# Changing a minibinder against a FAS1-like dehydratase domain

The target is a FAS1-like dehydratase domain-containing protein from Bacillaceae.

Target sequence: MKKEFTHNYESVEIERGKIKSFAKVLDLKNPIYYDKEEAMRLGYRNVVAPPTFPTAIDFSNDNDFYQMFNRLHLHPEKVLHGEQSYEYLEPICAGDTITGTVTLERIDEKRNMKFYYFKTIYRNQFNQISVISMTTLIQIP

Starting minibinder: MSLKIKIRFIYSKKTGKVVGVSVWIEKNGSDYPDPFDLDVDDDDDDDDDNFMSEEDMKKLFKFIDERLQ

Predicted complex (target, then binder):
């Protein structure tokens, strides 16, 4: 069983409609999520993704979690989502092209549990890091 | 702008299901995150995994994003 894991997401163009839909489902009111002219007046390239929008990339793609489970031979019923963190370095805006790379950084064992630490780096079309995500999965006995 | 968010999921030892979420938000370089707990209804359907429901995840995302406005 291979302990190392690196996975590159296919690049995704961030669609204005997806940002608007995400913001609308959450009933967010800030016009920068909806109105391109207002966002550009404030210095953004286009409407801005809300802070939790990267979770739509991480959590809404079932293949990513189950791909991790399959490659690590984990059973979903024995896996807990421990922690999730995000560090925001550049805004994500409509029209951006985002590429993500997931790396298994570390496996810790304690109390008959395995802690898998994944790091995801999201980069924009300018090769700037937009978001760094850390995901902790816990395999229980 | 400097923004960090950490989310920790809290599980019942009795049911094995998520029953709460702790959220820490660090904005503009503050070294004192303000953790706050968001109680999550564990409306378990017949799902075989231990992850939060889509509905509860939306409540969590709304809570976080509204606070950052």
């Amino acid at each position: 069983m291979k302990k190392e894991f690196t996975h590159n997401y296919e690049s995704v163009e961030i669609e204005r409609g997806k940002i608007k839909s995400f913001a609308k489902v959450l009933d967010l009111k800030n016009p920068i999520y909806y109105d391109k002219e207002e966002a550009m007046r404030l210095g953004y390239r286009n409407v801005v993704a809300p802070p939790t929008f990267p979770t739509a990339i991480d959590f809404s793609n079932d293949n990513d979690f189950y791909q991790m489970f399959n490659r690590l031979h984990l059973h979903p019923e024995k896996v807990l989502h421990g922690e999730q963190s995000y560090e925001y370095l550049e805004p994500i805006c409509a029209g951006d092209t985002i590429t993500g790379t997931v790396t298994l950084e570390r496996i810790d064992e304690k109390r008959n549990m395995k802690f898998y630490y994944f790091k995801t780096i999201y980069r924009n079309q300018f090769n700037q890091i937009s978001v760094i995500s850390m995901t902790t999965l816990i395999q229980i006995p | 702008m400097s923004l960090k968010i950490k989310i920790r999921f809290i599980y019942s030892k009795k049911t094995g299901k998520v029953v709460g979420v702790s959220v820490w938000i660090e904005k503009n370089g503050s070294d004192y995150p303000d953790p706050f707990d968001l109680d999550v209804d564990d409306d378990d359907d017949d799902d075989d995994d231990n992850f939060m429901s889509e509905e509860d995840m939306k409540k969590l995302f709304k809570f976080i994003d509204e606070r950052l406005q």

Every structure and binding effect described here comes from computer prediction, not laboratory measurement.

## 1. Predicted weaker or stronger: the binder with Asp48→His + Asp65→Trp?

Result: Weaker than the starting design, which remains the reference.

Asp65, in the binder's helix, hydrogen-bonds to target Thr52 and its backbone. Tryptophan reaches target Tyr33 but forfeits those bonds, a plausible cost. Binder Lys62 also loses its salt bridge to target Asp27. Loop position 48 makes no lasting contact either way.

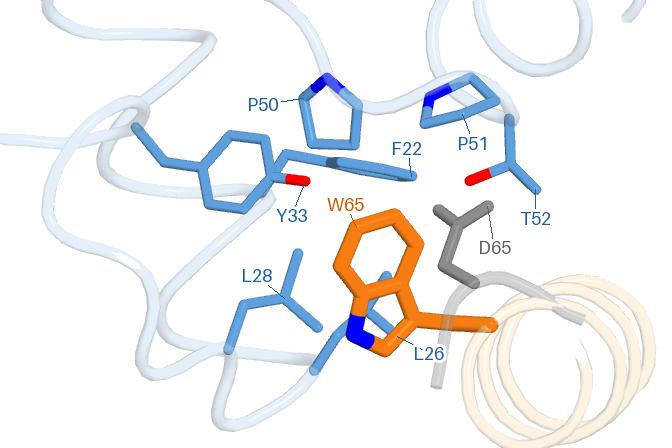
Asp65→Trp near target Tyr33, Pro51 and Thr52, with the old side chain gray, the new one orange and target residues blue. These views use one predicted model apiece and draw its polar contacts as dashes; some don't hold up in repeat predictions, and the text doesn't count them.

## 2. Would the Lys6→Glu + Leu68→Thr variant be expected to bind less well than the reference?

Result: No, about as well. The reference stays.

On the binder's first strand, Glu6 rests against target Ser85 as lysine does, though near the like-charged Glu83. In the helix, the smaller Thr68 only grazes target Pro51, which binder Leu3 now touches. Neither original side chain seems essential.

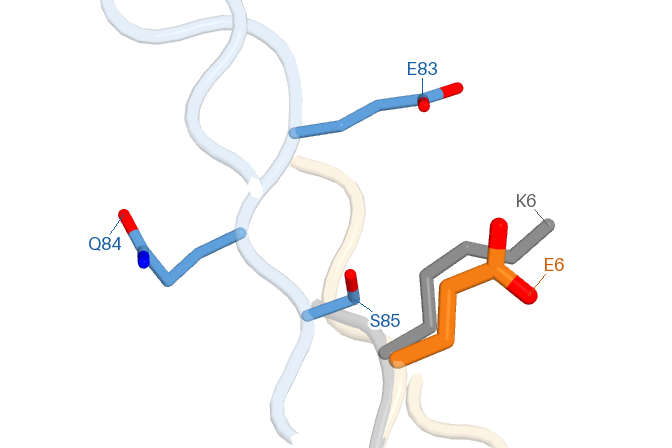
Lys6→Glu beside target Glu83 and Ser85.

## 3. How does Tyr11→Phe + Ile64→Leu look for predicted binding?

Result: Very poor; binding deteriorates sharply, and the pair is dropped.

In the reference, strand residue Tyr11 lies against target Leu80 and hydrogen-bonds to the His81 backbone, while helix residue Ile64 touches target Thr52. The variant cannot be placed reliably. Losing tyrosine's hydroxyl or isoleucine's shape could matter, but the two effects cannot be separated.

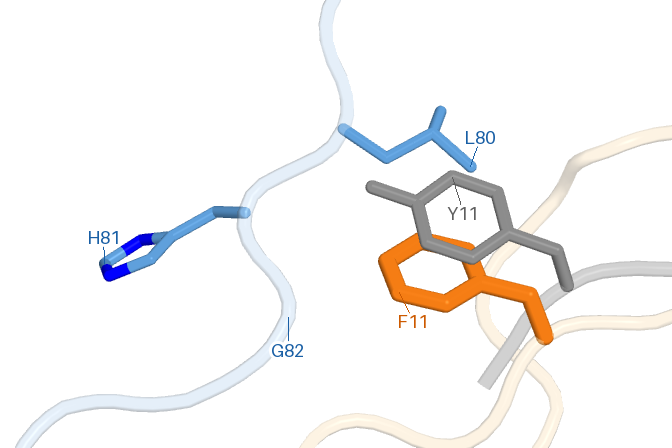
Tyr11→Phe near target Leu80 and His81.

## 4. Does Phe9→Thr + Ile64→Phe leave modelled binding unchanged?

Result: No, it goes down steeply. The reference stays.

Binder Phe9 normally leans on target His81 and pairs its backbone with Gly82. Threonine removes that ring, while phenylalanine at 64 adds bulk near target Thr52. Either might disturb the fit, but no dependable bound arrangement emerges to show how.

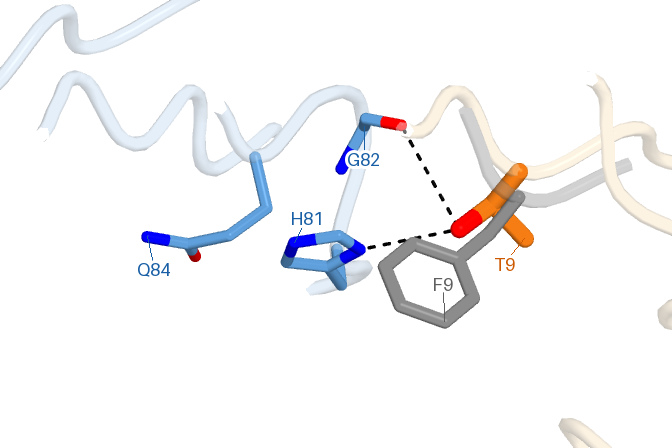
Phe9→Thr near target His81 and Gly82.

## 5. Is predicted binding enhanced by the Ile5→Trp + Phe9→Gln variant?

Result: No, greatly diminished. Neither change is kept.

Binder Ile5 pairs its backbone with target Tyr86 and sits against Tyr88. Tryptophan may be too large here, and polar glutamine cannot reproduce the flat face of binder Phe9. With the variant's position uncertain, both ideas are conjecture.

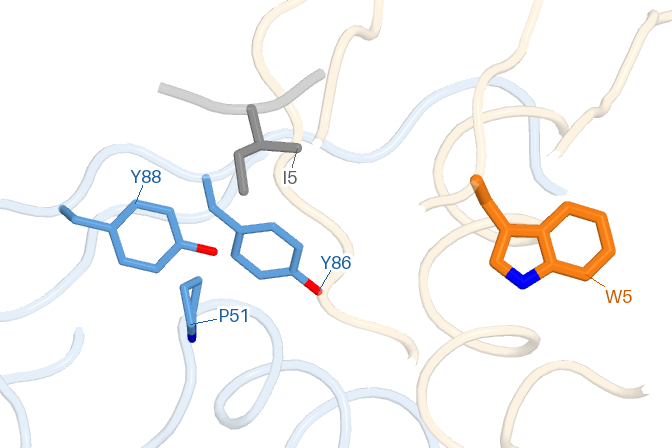
Ile5→Trp near target Tyr86 and Tyr88, with the variant overlaid on the reference's pose.

## 6. Is the Gly16→Tyr + Glu55→Lys variant predicted to bind more strongly?

Result: Yes, it appears to, and it becomes the reference.

Gly16, in a binder loop, has no side chain to offer. Tyrosine reaches target Leu80 and Ile140, plausibly covering greasy surface. Binder Tyr11 also settles against target His81, and binder Phe51 against Leu80. Helix position 55 makes no persistent contact, although its charge reversal could contribute.

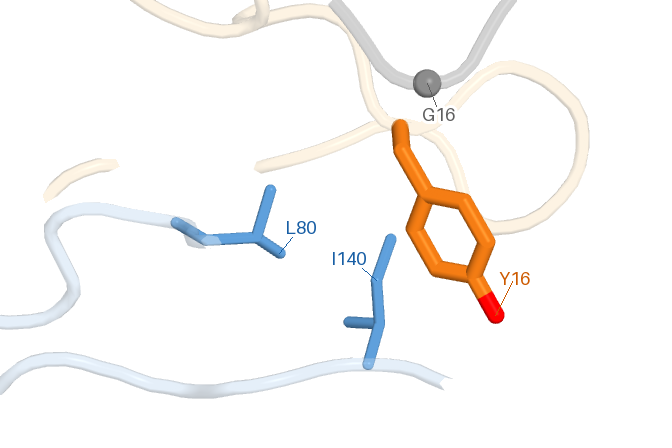
Gly16→Tyr beside target Leu80 and Ile140.

## 7. Weaker or stronger in prediction: the binder with Arg8→Thr + Phe9→Gln?

Result: Weaker, so the reference stays.

Binder Arg8 forms a salt bridge with target Glu83, which threonine reduces to a hydrogen bond. Binder Gln9 keeps the pairing with target Gly82 but trades ring packing on His81 for a bond to its backbone. These new polar contacts apparently fail to repay the lost charge and packing.

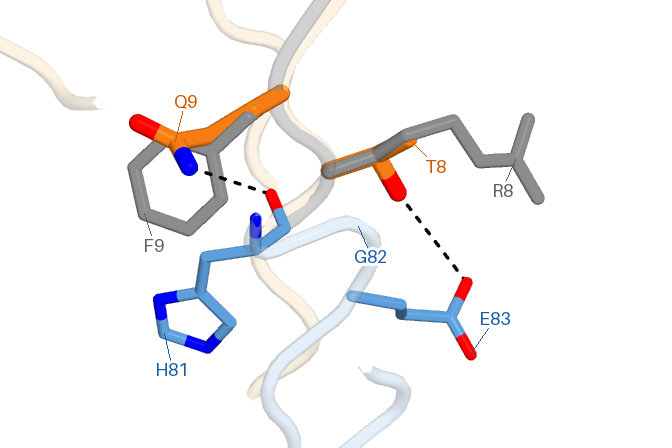
Arg8→Thr + Phe9→Gln opposite target His81, Gly82 and Glu83.

## 8. Would the Leu3→Lys + Lys62→Glu variant be expected to bind less well than the reference?

Result: No, about as well. It is not adopted.

On the binder's strand, Lys3 keeps the backbone bond to target Tyr88 but loses leucine's packing. In the helix, Glu62 gives up contact with target Leu26 and turns the Asp27 salt bridge into a meeting of like charges. New contacts, binder Ile5 with target Tyr86 and binder Asp65 with target Tyr33, may compensate.

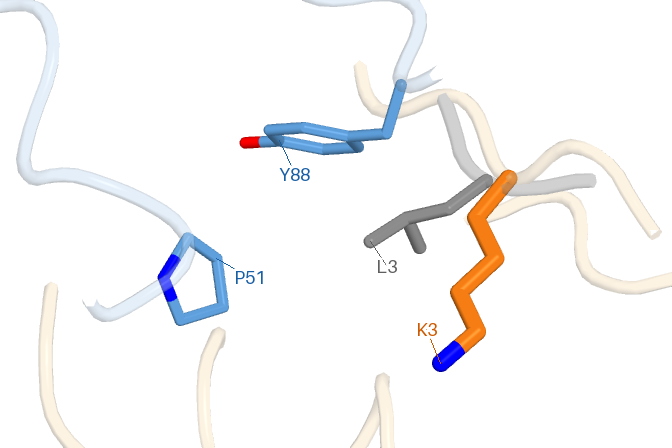
Leu3→Lys near target Pro51 and Tyr88.

## 9. How does Lys4→Ile + Tyr16→Leu look for modelled binding?

Result: Unremarkable, with binding essentially unchanged. The reference stays.

Strand residue Ile4 touches target Glu87 just as lysine does. Binder Leu16 only brushes target Leu80 and Ile140, so tyrosine's fuller coverage may be dispensable, which cautions against crediting it alone for variant 6.

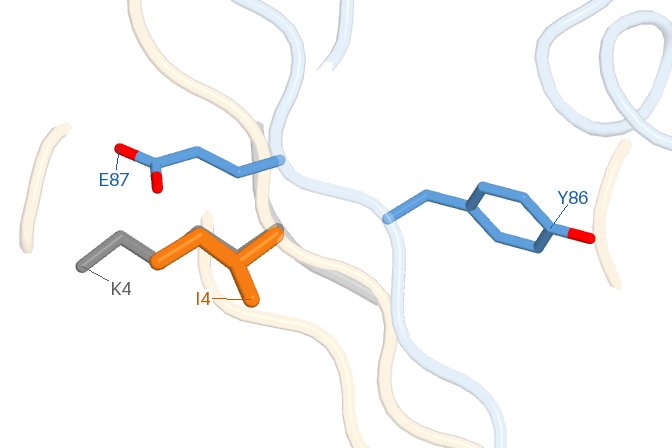
Lys4→Ile beside target Tyr86 and Glu87.

## 10. Does Asn50→Arg + Leu68→Ala leave predicted binding unchanged?

Result: No, it goes up. This is the new reference.

Binder loop residue Asn50 bonds to the backbone of target Glu77 and touches Leu80. Arginine, longer and rich in hydrogen-bond donors, reaches the backbones of Pro76 and Val79 while lying along Glu77 and Leu80. Binder Ala68 still touches target Pro51, now joined by binder Leu3. Arginine's reach is an appealing explanation, though it is not tested alone.

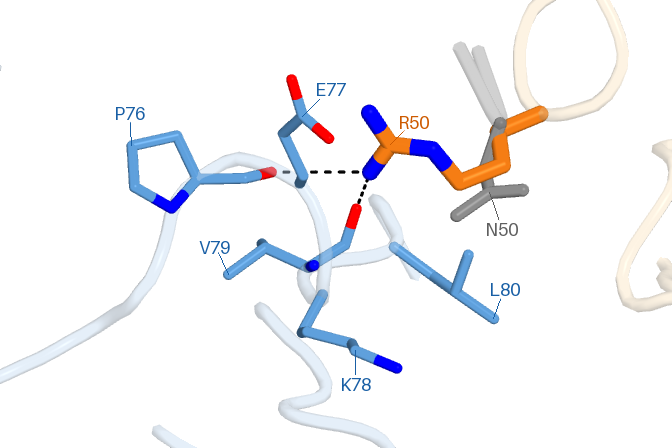
Asn50→Arg among target Pro76, Glu77, Val79 and Leu80.

## 11. Is computed binding enhanced by the Leu3→Trp + Lys62→His variant?

Result: No, severely diminished. Both changes are discarded.

Binder Trp3 preserves leucine's contacts with target Pro51 and Tyr88. Binder His62 loses the salt bridge to target Asp27, but variant 8 tolerates that loss. The helix also slips from target Val25 and Thr55, and binder Ile64 from Thr52. The bulky ring may be displacing it, though the contacts hardly explain so large a drop.

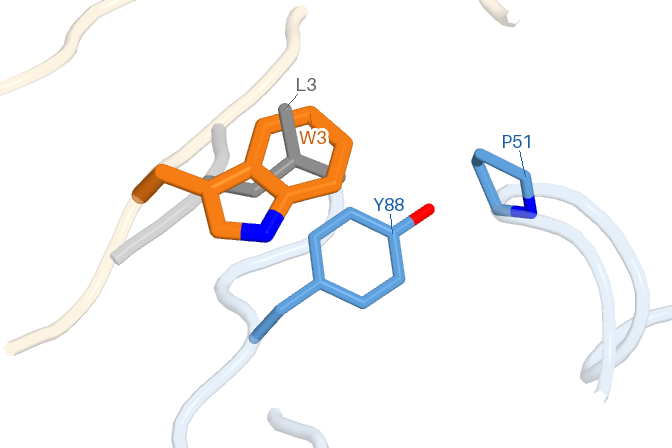
Leu3→Trp against target Pro51 and Tyr88.

## 12. Is the Arg50→Ile + Asp65→Asn variant predicted to bind more strongly?

Result: No, it appears to bind more weakly. The reference stays.

Isoleucine's side chain cannot donate hydrogen bonds, and binder position 50 lets go of the target. Binder Asn65, uncharged but similar in shape to aspartate, keeps a bond to target Thr52 yet loses the one to its backbone, along with packing on Pro50 and Pro51. Either loss could be responsible.

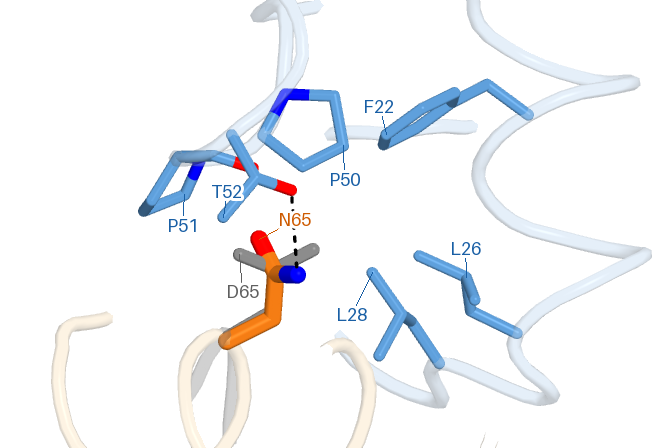
Asp65→Asn near target Leu28, Pro50, Pro51 and Thr52.

## 13. Predicted weaker or stronger: the binder with Phe61→Gly + Asp65→Glu?

Result: Weaker, and the pair is set aside.

Phe61, on the binder's helix, nestles against target Leu26, Thr52 and Thr55. Glycine leaves only a glancing touch on Leu26 and tends to destabilize helices. Binder Glu65 retains only target Leu28, and binder Arg50 loses its bonds to target Pro76 and Val79, suggesting a broadly loosened fit.

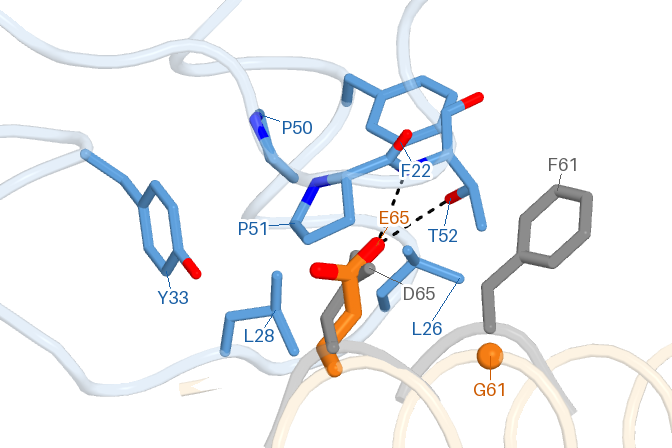
Phe61→Gly + Asp65→Glu facing target Leu26, Leu28 and Thr52.

## 14. Would the Leu3→Tyr + Asp65→Glu variant be expected to bind less well than the reference?

Result: Yes, much less well. The reference stays.

Binder Tyr3 keeps leucine's contacts, and Glu65 this time preserves the bonds to target Thr52. Elsewhere, binder Lys58, Lys62 and Gln69 lose contacts with target Leu26, Asp27 and Asn30, respectively. Those losses seem modest for the outcome, but as in variant 11, a large ring at position 3 accompanies a steep fall.

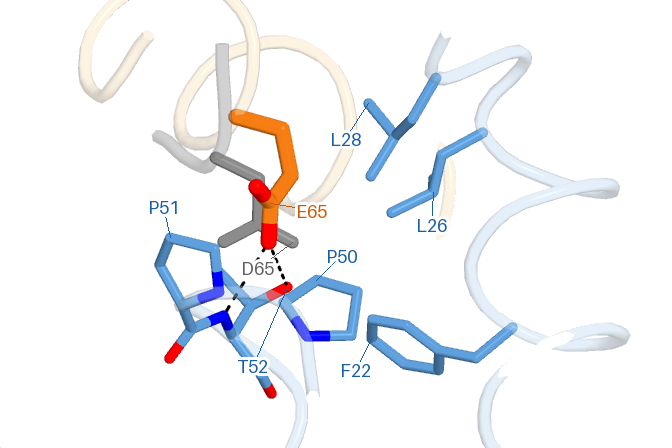
Asp65→Glu near target Leu26, Leu28, Pro51 and Thr52.

## 15. How does Arg8→Met + Asp65→Leu look for predicted binding?

Result: Poor; binding deteriorates, and neither change is kept.

Binder Met8 touches target Glu83 without a salt bridge, although binder Lys6 picks one up. Binder Leu65 fits against target Leu26, Leu28, Pro50 and Pro51 but cannot hydrogen-bond to Thr52, and binder Lys62 loses its bonds to the target backbone. Greasy contact seems an inadequate substitute for these polar links.

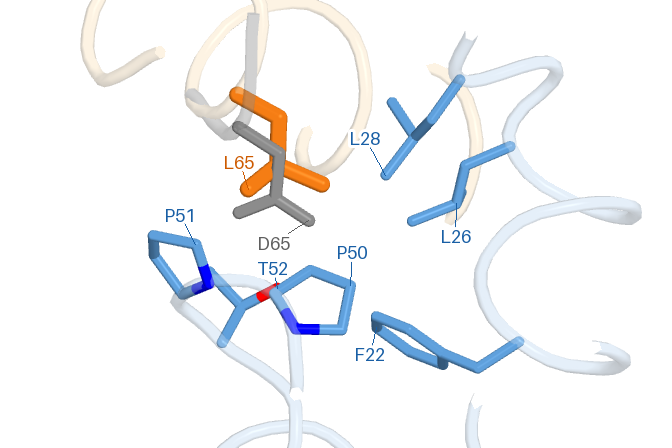
Asp65→Leu among target Leu26, Leu28, Pro51 and Thr52.

## 16. Does Leu3→Met + Ile5→Glu leave modelled binding unchanged?

Result: No, it goes down. The reference stays.

Binder Met3 reproduces leucine's contacts. Binder Glu5 keeps its backbone pairing, touches target Tyr86 and Tyr88, and even hydrogen-bonds to the latter. Added contacts need not help: tucking a charge among aromatic rings may cost more in lost hydration than it earns.

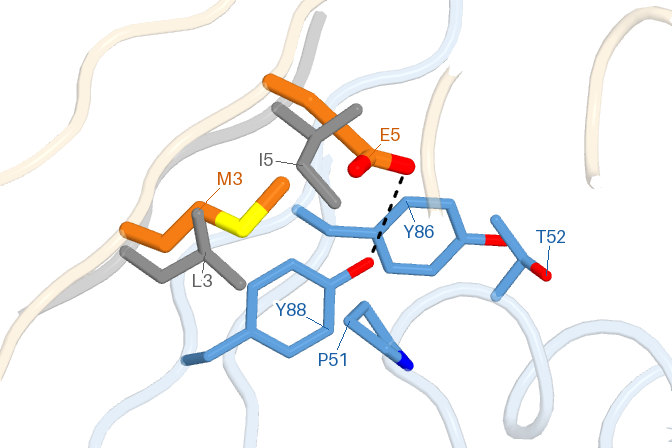
Leu3→Met + Ile5→Glu near target Pro51, Tyr86 and Tyr88.

## 17. Is predicted binding enhanced by the Met1→Ser + Ile7→Met variant?

Result: Yes, enhanced. Both changes are carried forward.

Binder Ile7 engages target Gln84 only through the backbone. Longer, flexible methionine keeps that pairing and adds packing against Gln84 and Tyr86. The binder's first residue merely skims target Tyr88 either way, so Met7 is the likelier contributor, though it is not isolated.

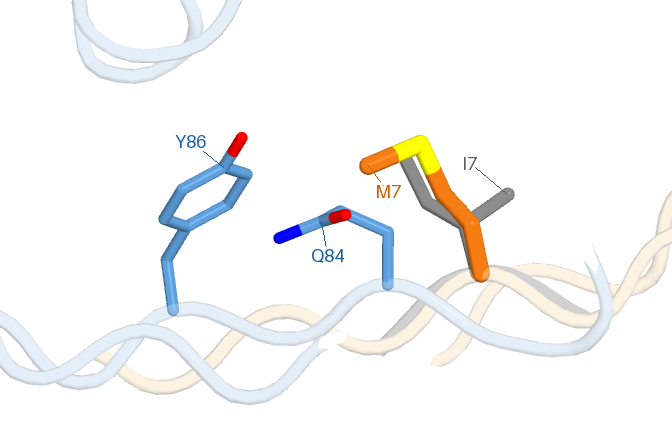
Ile7→Met against target Gln84 and Tyr86.

## The final design and what this target favors

Variant 17 is the best overall, carrying Met1→Ser + Ile7→Met + Gly16→Tyr + Asn50→Arg + Glu55→Lys + Leu68→Ala. It has a confidently modelled interface and is predicted to bind far better than the starting design.

Final sequence: SSLKIKMRFIYSKKTYKVVGVSVWIEKNGSDYPDPFDLDVDDDDDDDDDRFMSEKDMKKLFKFIDERAQ

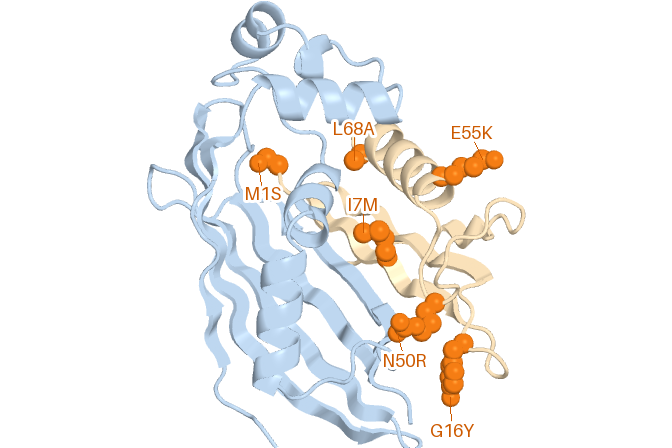
The final complex, with the target pale blue, the binder pale orange and side chains that differ from the start as orange spheres.

Because changes come in pairs, individual preferences are inferences. The predictions favor a binder strand whose positions 3, 5, 7 and 9 pair with the backbones of target Tyr88, Tyr86, Gln84 and Gly82. Medium-sized nonpolar side chains suit binder positions 3, 5 and 7, with arginine at 8 facing target Glu83 and aromatic rings at 9 and 11 beside target His81. From the binder's loops, Arg50 offers hydrogen bonds to the target backbone around Glu77, while Tyr16 provides helpful-looking but replaceable cover for Leu80.

On the binder's helix, the predictions favor Phe61 against target Leu26, and Ile64 and the short, acidic Asp65 at target Thr52; every variant replacing one of these fares worse. Binder positions 4, 6 and 68 appear more forgiving. The changes to avoid are large rings at 3, bulk or negative charge at 5, and loss of the rings at 9 or 61.